Student: How does a small helical binder hold a site where greasy side chains sit among arginines and exposed backbone? My target is the beta sliding clamp from Hyphomicrobiales.

Target sequence: MRVTLERSALVKGLTHVHRVVERRNTIPILSNVLLKADNGALQLRATDLDLEVTESVPAEVAQPGATTVPAHTLYDIVRKLPEGAQVSLSSGSDGTSVELEAGRARFTLQALPESDFPDMTAGDMGNSFVLGAGAFKQLIEKTQFAISTEETRYYLNGIFLHCTDGGHGASVLRAVATDGHRLARVDIAAPDGAEGMPGVIVPRKAVSEIERLIEDADAPLTVELSDSKIRFTIGAVVLTSKLIDGTFPDYSRVIPTGNDKVMQVDTRSFERAVDLVSTVSSDRGRAVKLSIGDGRVVLTVNNPDSGTATEEIAAGYEGEPIDIGFNARYLLDIAGQLESQDARFELSDPGSPTLVRDGDDASALYVLMPMRV

Starting 67-residue minibinder: MDDEDEDEIDFVEFMKKILRKFLDDDEAEEFIIYFFELNEGKDFEDLYEKLSMNFFSFLLDFFQENR

Co-folded model of the target and the binder:
Amino acid sequence: MRVTLERSALVKGLTHVHRVVERRNTIPILSNVLLKADNGALQLRATDLDLEVTESVPAEVAQPGATTVPAHTLYDIVRKLPEGAQVSLSSGSDGTSVELEAGRARFTLQALPESDFPDMTAGDMGNSFVLGAGAFKQLIEKTQFAISTEETRYYLNGIFLHCTDGGHGASVLRAVATDGHRLARVDIAAPDGAEGMPGVIVPRKAVSEIERLIEDADAPLTVELSDSKIRFTIGAVVLTSKLIDGTFPDYSRVIPTGNDKVMQVDTRSFERAVDLVSTVSSDRGRAVKLSIGDGRVVLTVNNPDSGTATEEIAAGYEGEPIDIGFNARYLLDIAGQLESQDARFELSDPGSPTLVRDGDDASALYVLMPMRV
Amino acid sequence: MDDEDEDEIDFVEFMKKILRKFLDDDEAEEFIIYFFELNEGKDFEDLYEKLSMNFFSFLLDFFQENR
């Protein structure tokens, strides 16, 4: 392999792929990035065995070939080179090293062969669709907080993504996440070609990576999937991930119906009030009591060790007065995702789950179990 | 009837009130048996808290085991 390219192109590709590489690996080649030079391009590829990111950048290829080098070391070298530098990479005669040249700077990096680099065989994906990258990013941003980190319920360690009937004759692409304490469900209009897709569980790490890789909300995002793998393409970047092999719970059955007590509050005022009264709690996991009635909600936190906090905000409410407690962190997580001026709380009784909606936006809903107060 | 029997009756009625929003009567009876099998020998104040904090977890696990 012998290739020359702009420092700016190489930094861009390495910025996208080096994040997949763990800082510590028991298998040495997993610390390396694959470099493959062919057809006027340099392809960079990194993997942790579950995820793979690939990006091709323009390059002048004097000799085609492939090798692997330490990913973080290469990234750190290249980002420190002068702006406008040309970077030359060439394999040694025995393939055990790569020489990097830029101006007068010279580096020799230890190399491992391409033949040892893991290959995520995707096979036939079976399903494909294209949508606006911004729409998909919004879908995952509004659900990501609710992904479980518990090891035993591995089928909750991602976003359940499926195409379903959204009501009113419209198909939706739906994302659902839950950790067993709160649930987020968010819909967007189903892209053409999505209706035949299987329901899949996209792992938390893949969700985090695609969120970071979507830099231009207006760019098209191609999604391909099978029962076992998902692939995202945006521009020159391709992310491939294994899917979680499990069955997502029947989440529709945990969404309450018939909650007839409706409170509307200014979203930012509510968020601020919860954050304020939570100051006297040493952990945000303590209950905030909501006393709802008489056109207001009174928020109370009582911490025997630190004191008591009370705040009042205006609320639209016409039902019988109700006192209900919630985990403060869960309230803040949900409120942080709401974009409408008003948050809508649909309640039943102090022991039953509550729905939270983003004003009149039917595309998102959140479920929250109350705490005893 | 002694105090433990009365506390159990109260707790079972509390569970039934919540469960009937999600389960039919047969499923609710099965859930109650399931819950007590997992939480044998607890005092009822602890059981009230455990149910309230983990209700979705118990319900989701119940659906996974009975699908």
């Amino acid at each position: 392999m012998r290739v020359t390219l702009e420092r700016s192109a190489l930094v861009k590709g390495l910025t996208h792929v080096h994040r997949v590489v763990e800082r510590r690996n028991t298998i040495p080649i997993l610390s390396n990035v694959l470099l493959k030079a062919d057809n006027g391009a340099l392809q960079l590829r990194a993997t942790d065995l579950d995820l793979e990111v690939t990006e091709s950048v323009p390059a002048e290829v004097a000799q085609p070939g492939a090798t692997t080098v330490p990913a973080h070391t290469l990234y750190d070298i290249v980002r420190k080179l002068p702006e406008g530098a040309q970077v030359s990479l060439s394999s040694g005669s025995d393939g055990t090293s790569v020489e990097l040249e830029a101006g007068r700077a010279r580096f020799t990096l230890q190399a491992l062969p391409e033949s040892d680099f893991p290959d995520m065989t995707a096979g036939d994906m079976g399903n494909s669709f294209v949508l606006g990258a911004g729409a998909f990013k919004q879908l995952i941003e509004k659900t990501q907080f609710a992904i479980s980190t518990e090891e035993t319920r591995y089928y909750l360690n991602g976003i359940f993504l499926h195409c379903t009937d959204g009501g009113h004759g419209a198909s939706v692409l739906r994302a659902v996440a839950t950790d067993g304490h709160r649930l987020a469900r968010v819909d967007i209009a189903a892209p053409d070609g999505a209706e035949g897709m299987p329901g899949v569980i996209v792992p938390r790490k893949a969700v985090s990576e695609i969120e970071r890789l979507i830099e231009d909300a207006d760019a098209p995002l191609t999604v391909e999937l099978s029962d076992s793998k998902i692939r995202f393409t945006i521009g020159a970047v391709v992310l491939t991930s294994k899917l979680i092999d499990g069955t997502f719970p029947d989440y529709s059955r945990v969404i309450p119906t018939g909650n007839d007590k409706v409170m509307q509050v200014d979203t930012r005022s509510f968020e601020r009030a919860v954050d304020l009264v939570s100051t006297v709690s040493s952990d945000r996991g303590r209950a905030v009591k909501l006393s709802i009635g008489d056109g207001r909600v009174v928020l109370t936190v009582n911490n025997p060790d630190s004191g008591t906090a009370t705040e009042e905000i205006a609320a639209g409410y016409e039902g019988e007065p109700i006192d209900i407690g919630f985990n403060a962190r869960y309230l803040l997580d949900i409120a942080g995702q709401l974009e409408s001026q008003d948050a809508r709380f649909e309640l039943s009784d102090p022991g039953s789950p509550t729905l939270v909606r983003d004003g009149d936006d039917a595309s998102a809903l959140y479920v929250l179990m109350p705490m005893r107060v | 009837m002694d105090d433990e029997d009365e506390d159990e009756i109260d707790f079972v009625e509390f569970m039934k009130k919540i469960l009937r929003k999600f389960l039919d009567d047969d499923e609710a009876e099965e859930f109650i048996i399931y819950f007590f099998e997992l939480n044998e020998g607890k005092d009822f104040e602890d059981l009230y808290e455990k149910l309230s904090m983990n209700f979705f977890s118990f319900l989701l696990d119940f659906f996974q085991e009975n699908r």

Tutor: It has to cover the nonpolar surface while giving polar groups partners. Initially, the binder's third helix sets F55, F56, L59 and L60 against a patch that includes the target's P249, V254, P353 and M369, with F22 joining from a loop. Below, residues numbered up to 67 are the binder's, and higher ones the target's. Every structure and outcome here is computed by a prediction model, with nothing measured in a lab.

Student: What does F55→L + L59→Y do in round one?

Tutor: Predicted affinity is lower, so the start remains the running best. F55 lies against P353 and M369, and L59 against V254, but the variant cannot be placed reliably. Shrinking one side chain and enlarging its neighbour may spoil the fit.

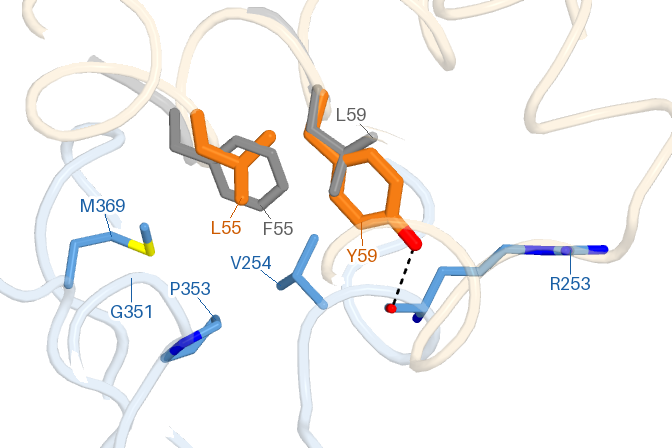
F55→L + L59→Y near V254, P353 and M369, with old side chains gray, new ones orange and target residues blue. Only one of the repeated predictions is pictured each time, with dashes for its possible hydrogen bonds; the text follows the consensus of the predictions, so the two can differ.

Student: And K21→Q + F56→M?

Tutor: Computed binding goes up, making this the running best. In the loop, K21 pairs with D349 and hydrogen-bonds to S348 and S352; Q21 instead bonds to the backbone of T257 and G258. M56 keeps the ring's contacts with G180, R182, V254 and V367, and reaches M369. Flexible methionine may suit this pocket, though either change could be responsible.

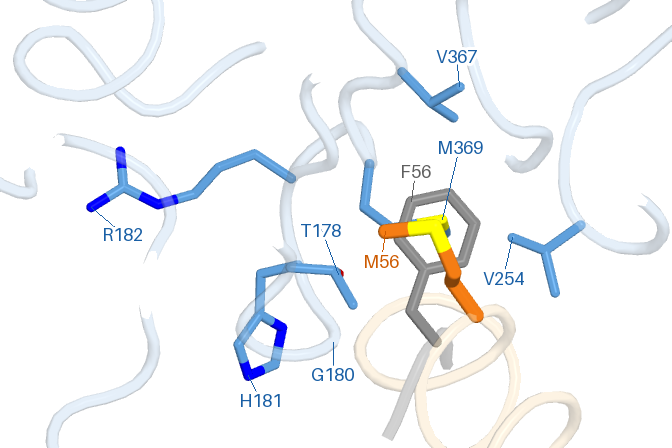
F56→M among G180, R182, V254, V367 and M369.

Student: What about I18→L + N54→E + L60→I?

Tutor: This scores above the running best and replaces it. L18, in the first helix, settles against S352, which I18 only grazes. Position 54 just brushes H181 either way, and I60 keeps P249 but gives up V254. These small shifts don't clearly explain the gain.

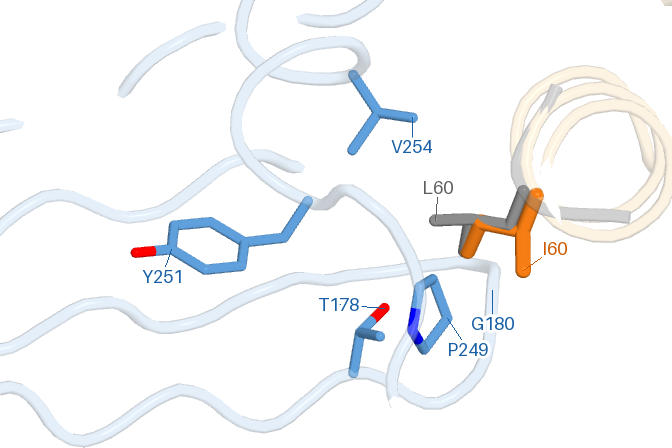
L60→I near P249 and V254.

Student: Next, L59→R + Q64→L?

Tutor: The variant is far less likely to bind, by the model, and is dropped. With no dependable pose, we can only infer why. Arginine puts a charge where L59 covers V254, while leucine cannot make Q64's hydrogen bond to the T247 backbone.

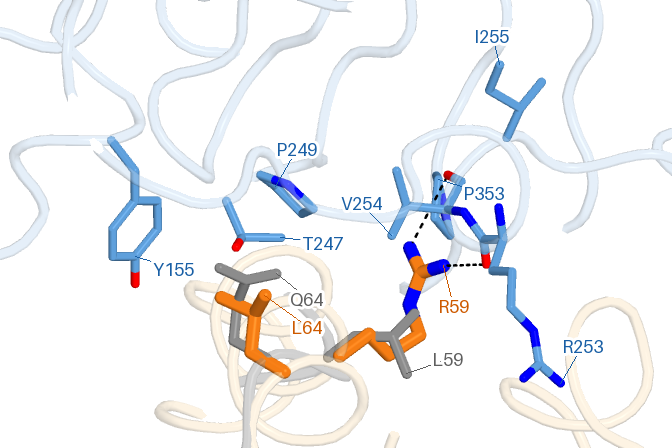
L59→R + Q64→L near Y155, T247, P249 and V254.

Student: How does F63→S + Q64→M fare?

Tutor: It scores below the running best, which stays. Late in the third helix, F63 covers R253 and V254, whereas little S63 hardly reaches D250 and R253. M64 rests on T247 and P249, but loses Y155 and the backbone bond. Both losses plausibly matter.

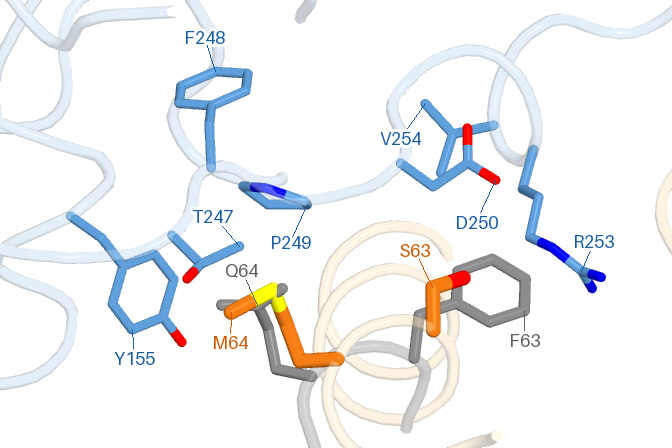
F63→S + Q64→M near T247, P249, R253 and V254.

Student: And the round with F14→R + D61→S + Q64→Y?

Tutor: Computed binding goes down, so none is kept. Position 14 has no lasting target contact before or after. S61 turns a salt bridge with R153 into a hydrogen bond. Y64 touches Y155 and T247 but loses P249 and the backbone bond. All three replacements of Q64 accompany setbacks, suggesting its amide is useful, though none comes alone.

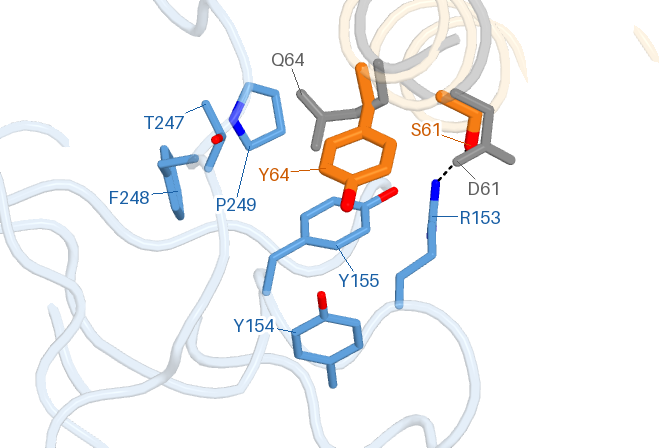
D61→S + Q64→Y near R153, Y155, T247 and P249.

Student: What happens with E54→D + F55→M + I60→V?

Tutor: Predicted affinity is much lower, and the running best stands. D54 still skims H181, M55 still meets P353 and M369, and V60 still meets P249. Elsewhere, L18 loses S352 and L59 loses V254. Smaller side chains may fill the site less snugly, but the contacts only partly explain so large a fall.

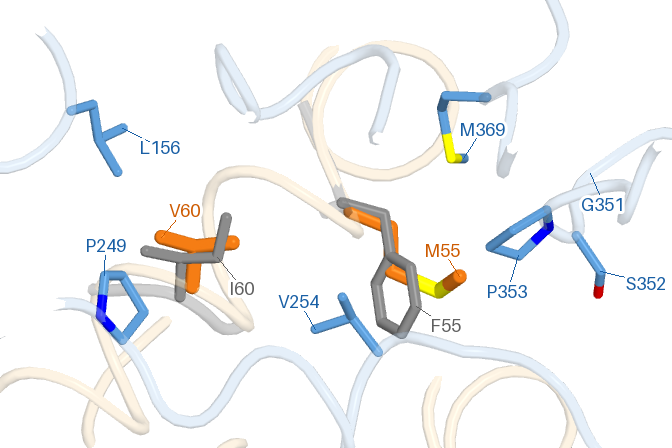
F55→M + I60→V near P249, P353 and M369.

Student: What about L23→A + D61→S?

Tutor: By the model, this is more likely to bind, and it becomes the running best. Loop position 23 scarcely touches R253 either way. S61 again hydrogen-bonds to R153 in place of the salt bridge, while S57 gains bonds to that arginine through side chain and backbone. Neutral partners apparently can serve R153. The same network appears in round six, however, so it guarantees nothing, and A23 may contribute.

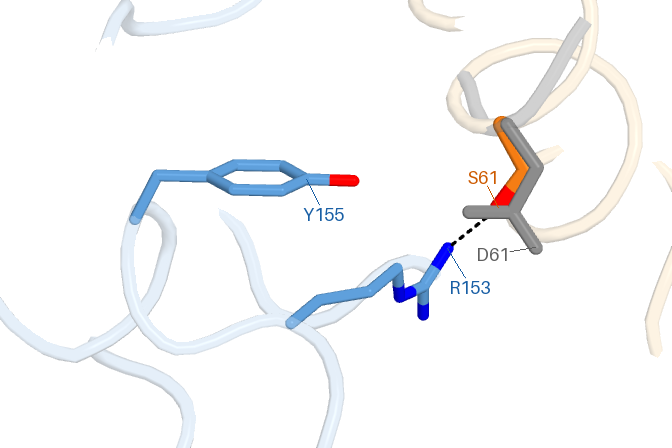
D61→S beside R153 and Y155.

Student: Then K17→E + E45→Y + L59→I?

Tutor: Computed binding drops sharply, with no trustworthy pose, and we keep the running best. K17 only brushes D349, though glutamate there might repel it, and E45 by now has no regular partner. Isoleucine branches nearer the backbone than leucine and may fit V254 poorly. Each replacement of L59 comes with an uncertain pose, always alongside other changes.

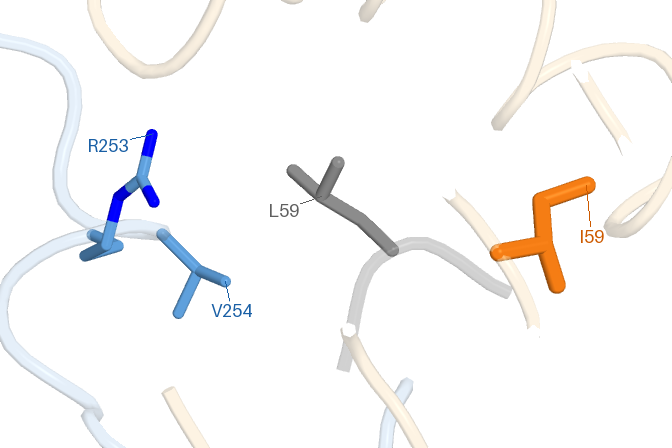
L59→I near R253 and V254, laid onto the earlier design's pose.

Student: How about F22→Q + S61→D?

Tutor: Predicted affinity is lower, so both are discarded. Q22 keeps the backbone bond to R253 but loses the ring's packing on V254, P256 and P353. D61 restores the R153 salt bridge, while S57's backbone bond to R153 and E54's bond to H181 disappear. Uncovering the nonpolar patch is a likely cost.

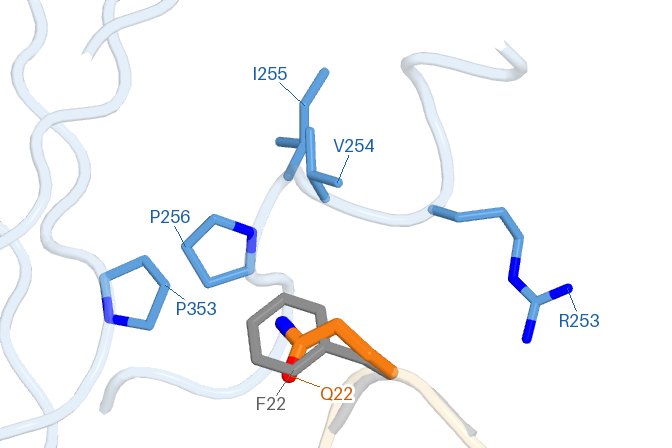
F22→Q near R253, V254, P256 and P353.

Student: And E45→Q + F55→L?

Tutor: That pair scores far below the running best and is set aside. Neither residue at 45 holds the target steadily. L55 keeps M369 but no longer reaches P353; S52 also loses R372, and E54 loses H181. I suspect the missing ring, since methionine at 55 also accompanies a large fall, despite touching both partners.

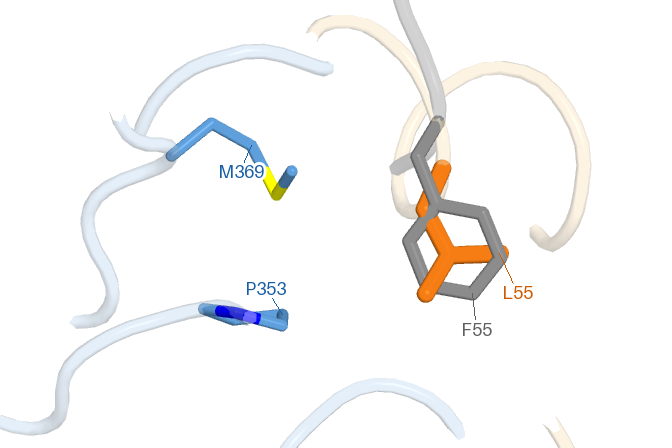
F55→L beside P353 and M369.

Student: What comes of S52→D + I60→T?

Tutor: Binding is much less likely, by the model, so the running best is unchanged. S52 lies against R372 and I60 against P249, but the variant's placement is uncertain. Aspartate might attract the arginine yet fit badly so close, while threonine offers the proline a smaller, more polar surface.

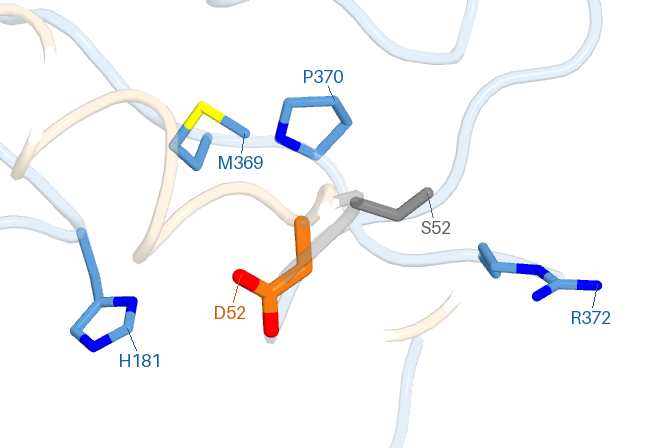
S52→D near H181 and R372, laid onto the earlier design's pose.

Student: What does F22→E + R67→A do?

Tutor: Predicted affinity falls steeply, and neither change stays. No reliable pose emerges. Glutamate would bring charge to the nonpolar patch under F22, and alanine would probably lose the contact that terminal R67 makes with T247.

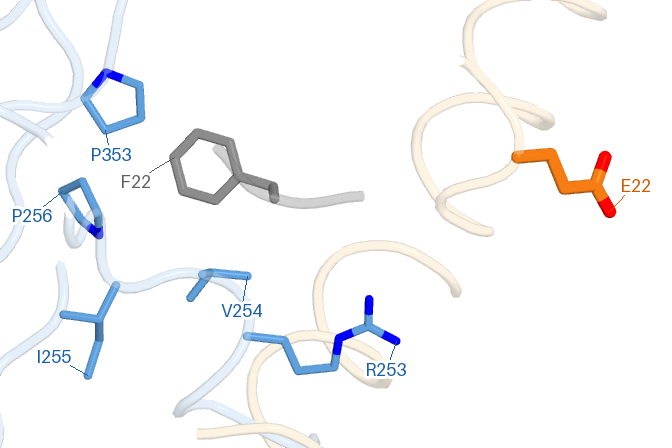
F22→E near V254, P256 and P353, laid onto the earlier design's pose.

Student: And F22→K + E49→R?

Tutor: Computed binding goes far down, and this pair is dropped. K22 retains only the backbone bond to R253, and neighbouring Q21 loses T257 and G258. R49 hardly touches R372, where E49 forms a salt bridge, so repulsion may contribute. Neutral, negative and positive polar residues at 22 all accompany losses, pointing to a need for hydrophobic packing.

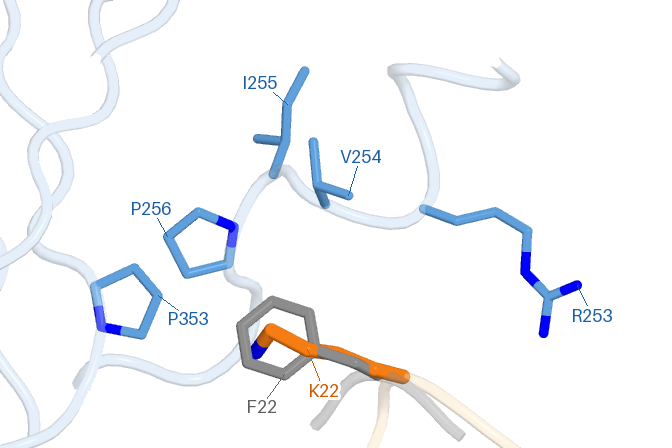
F22→K near R253, V254, P256 and P353.

Student: Which design comes out best overall?

Tutor: The one from round eight, with I18→L + K21→Q + L23→A + N54→E + F56→M + L60→I + D61→S. Its predicted affinity is far higher than the start's, and its interface is modelled with confidence.

Final sequence: MDDEDEDEIDFVEFMKKLLRQFADDDEAEEFIIYFFELNEGKDFEDLYEKLSMEFMSFLISFFQENR

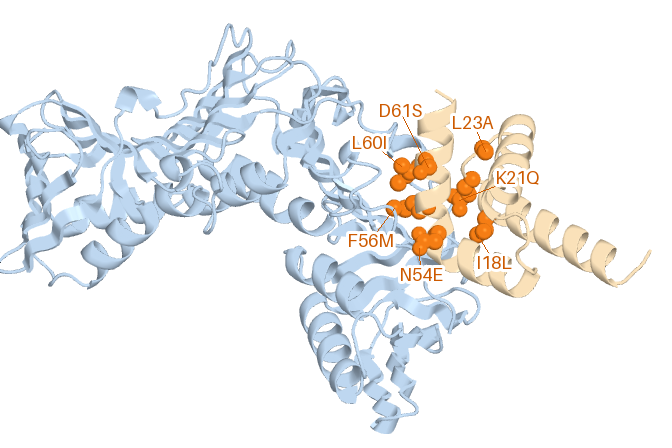
The final complex, with the target pale blue, the binder pale orange and side chains that differ from the start as orange spheres.

Student: So what does this target want from a binder?

Tutor: The predictions favor a closely fitted hydrophobic centre: aromatic F22 over V254, P256 and P353, aromatic F55 over P353 and M369, flexible M56 in the pocket by V367, leucine at 59 on V254, and isoleucine at 60 on P249. Bulky F63 covers R253.

Around that centre, they favor amides at 21 and 64 to bond with target backbone, serines at 57 and 61 for R153, a small residue at 52, and glutamates at 27 and 49 facing R253 and R372.

Because the changes come in groups, each preference is an inference. Still, the predictions argue against polar residues at 22, losing the ring at 55 or 63, replacing L59 or Q64, shrinking I60, and facing R372 with another positive charge.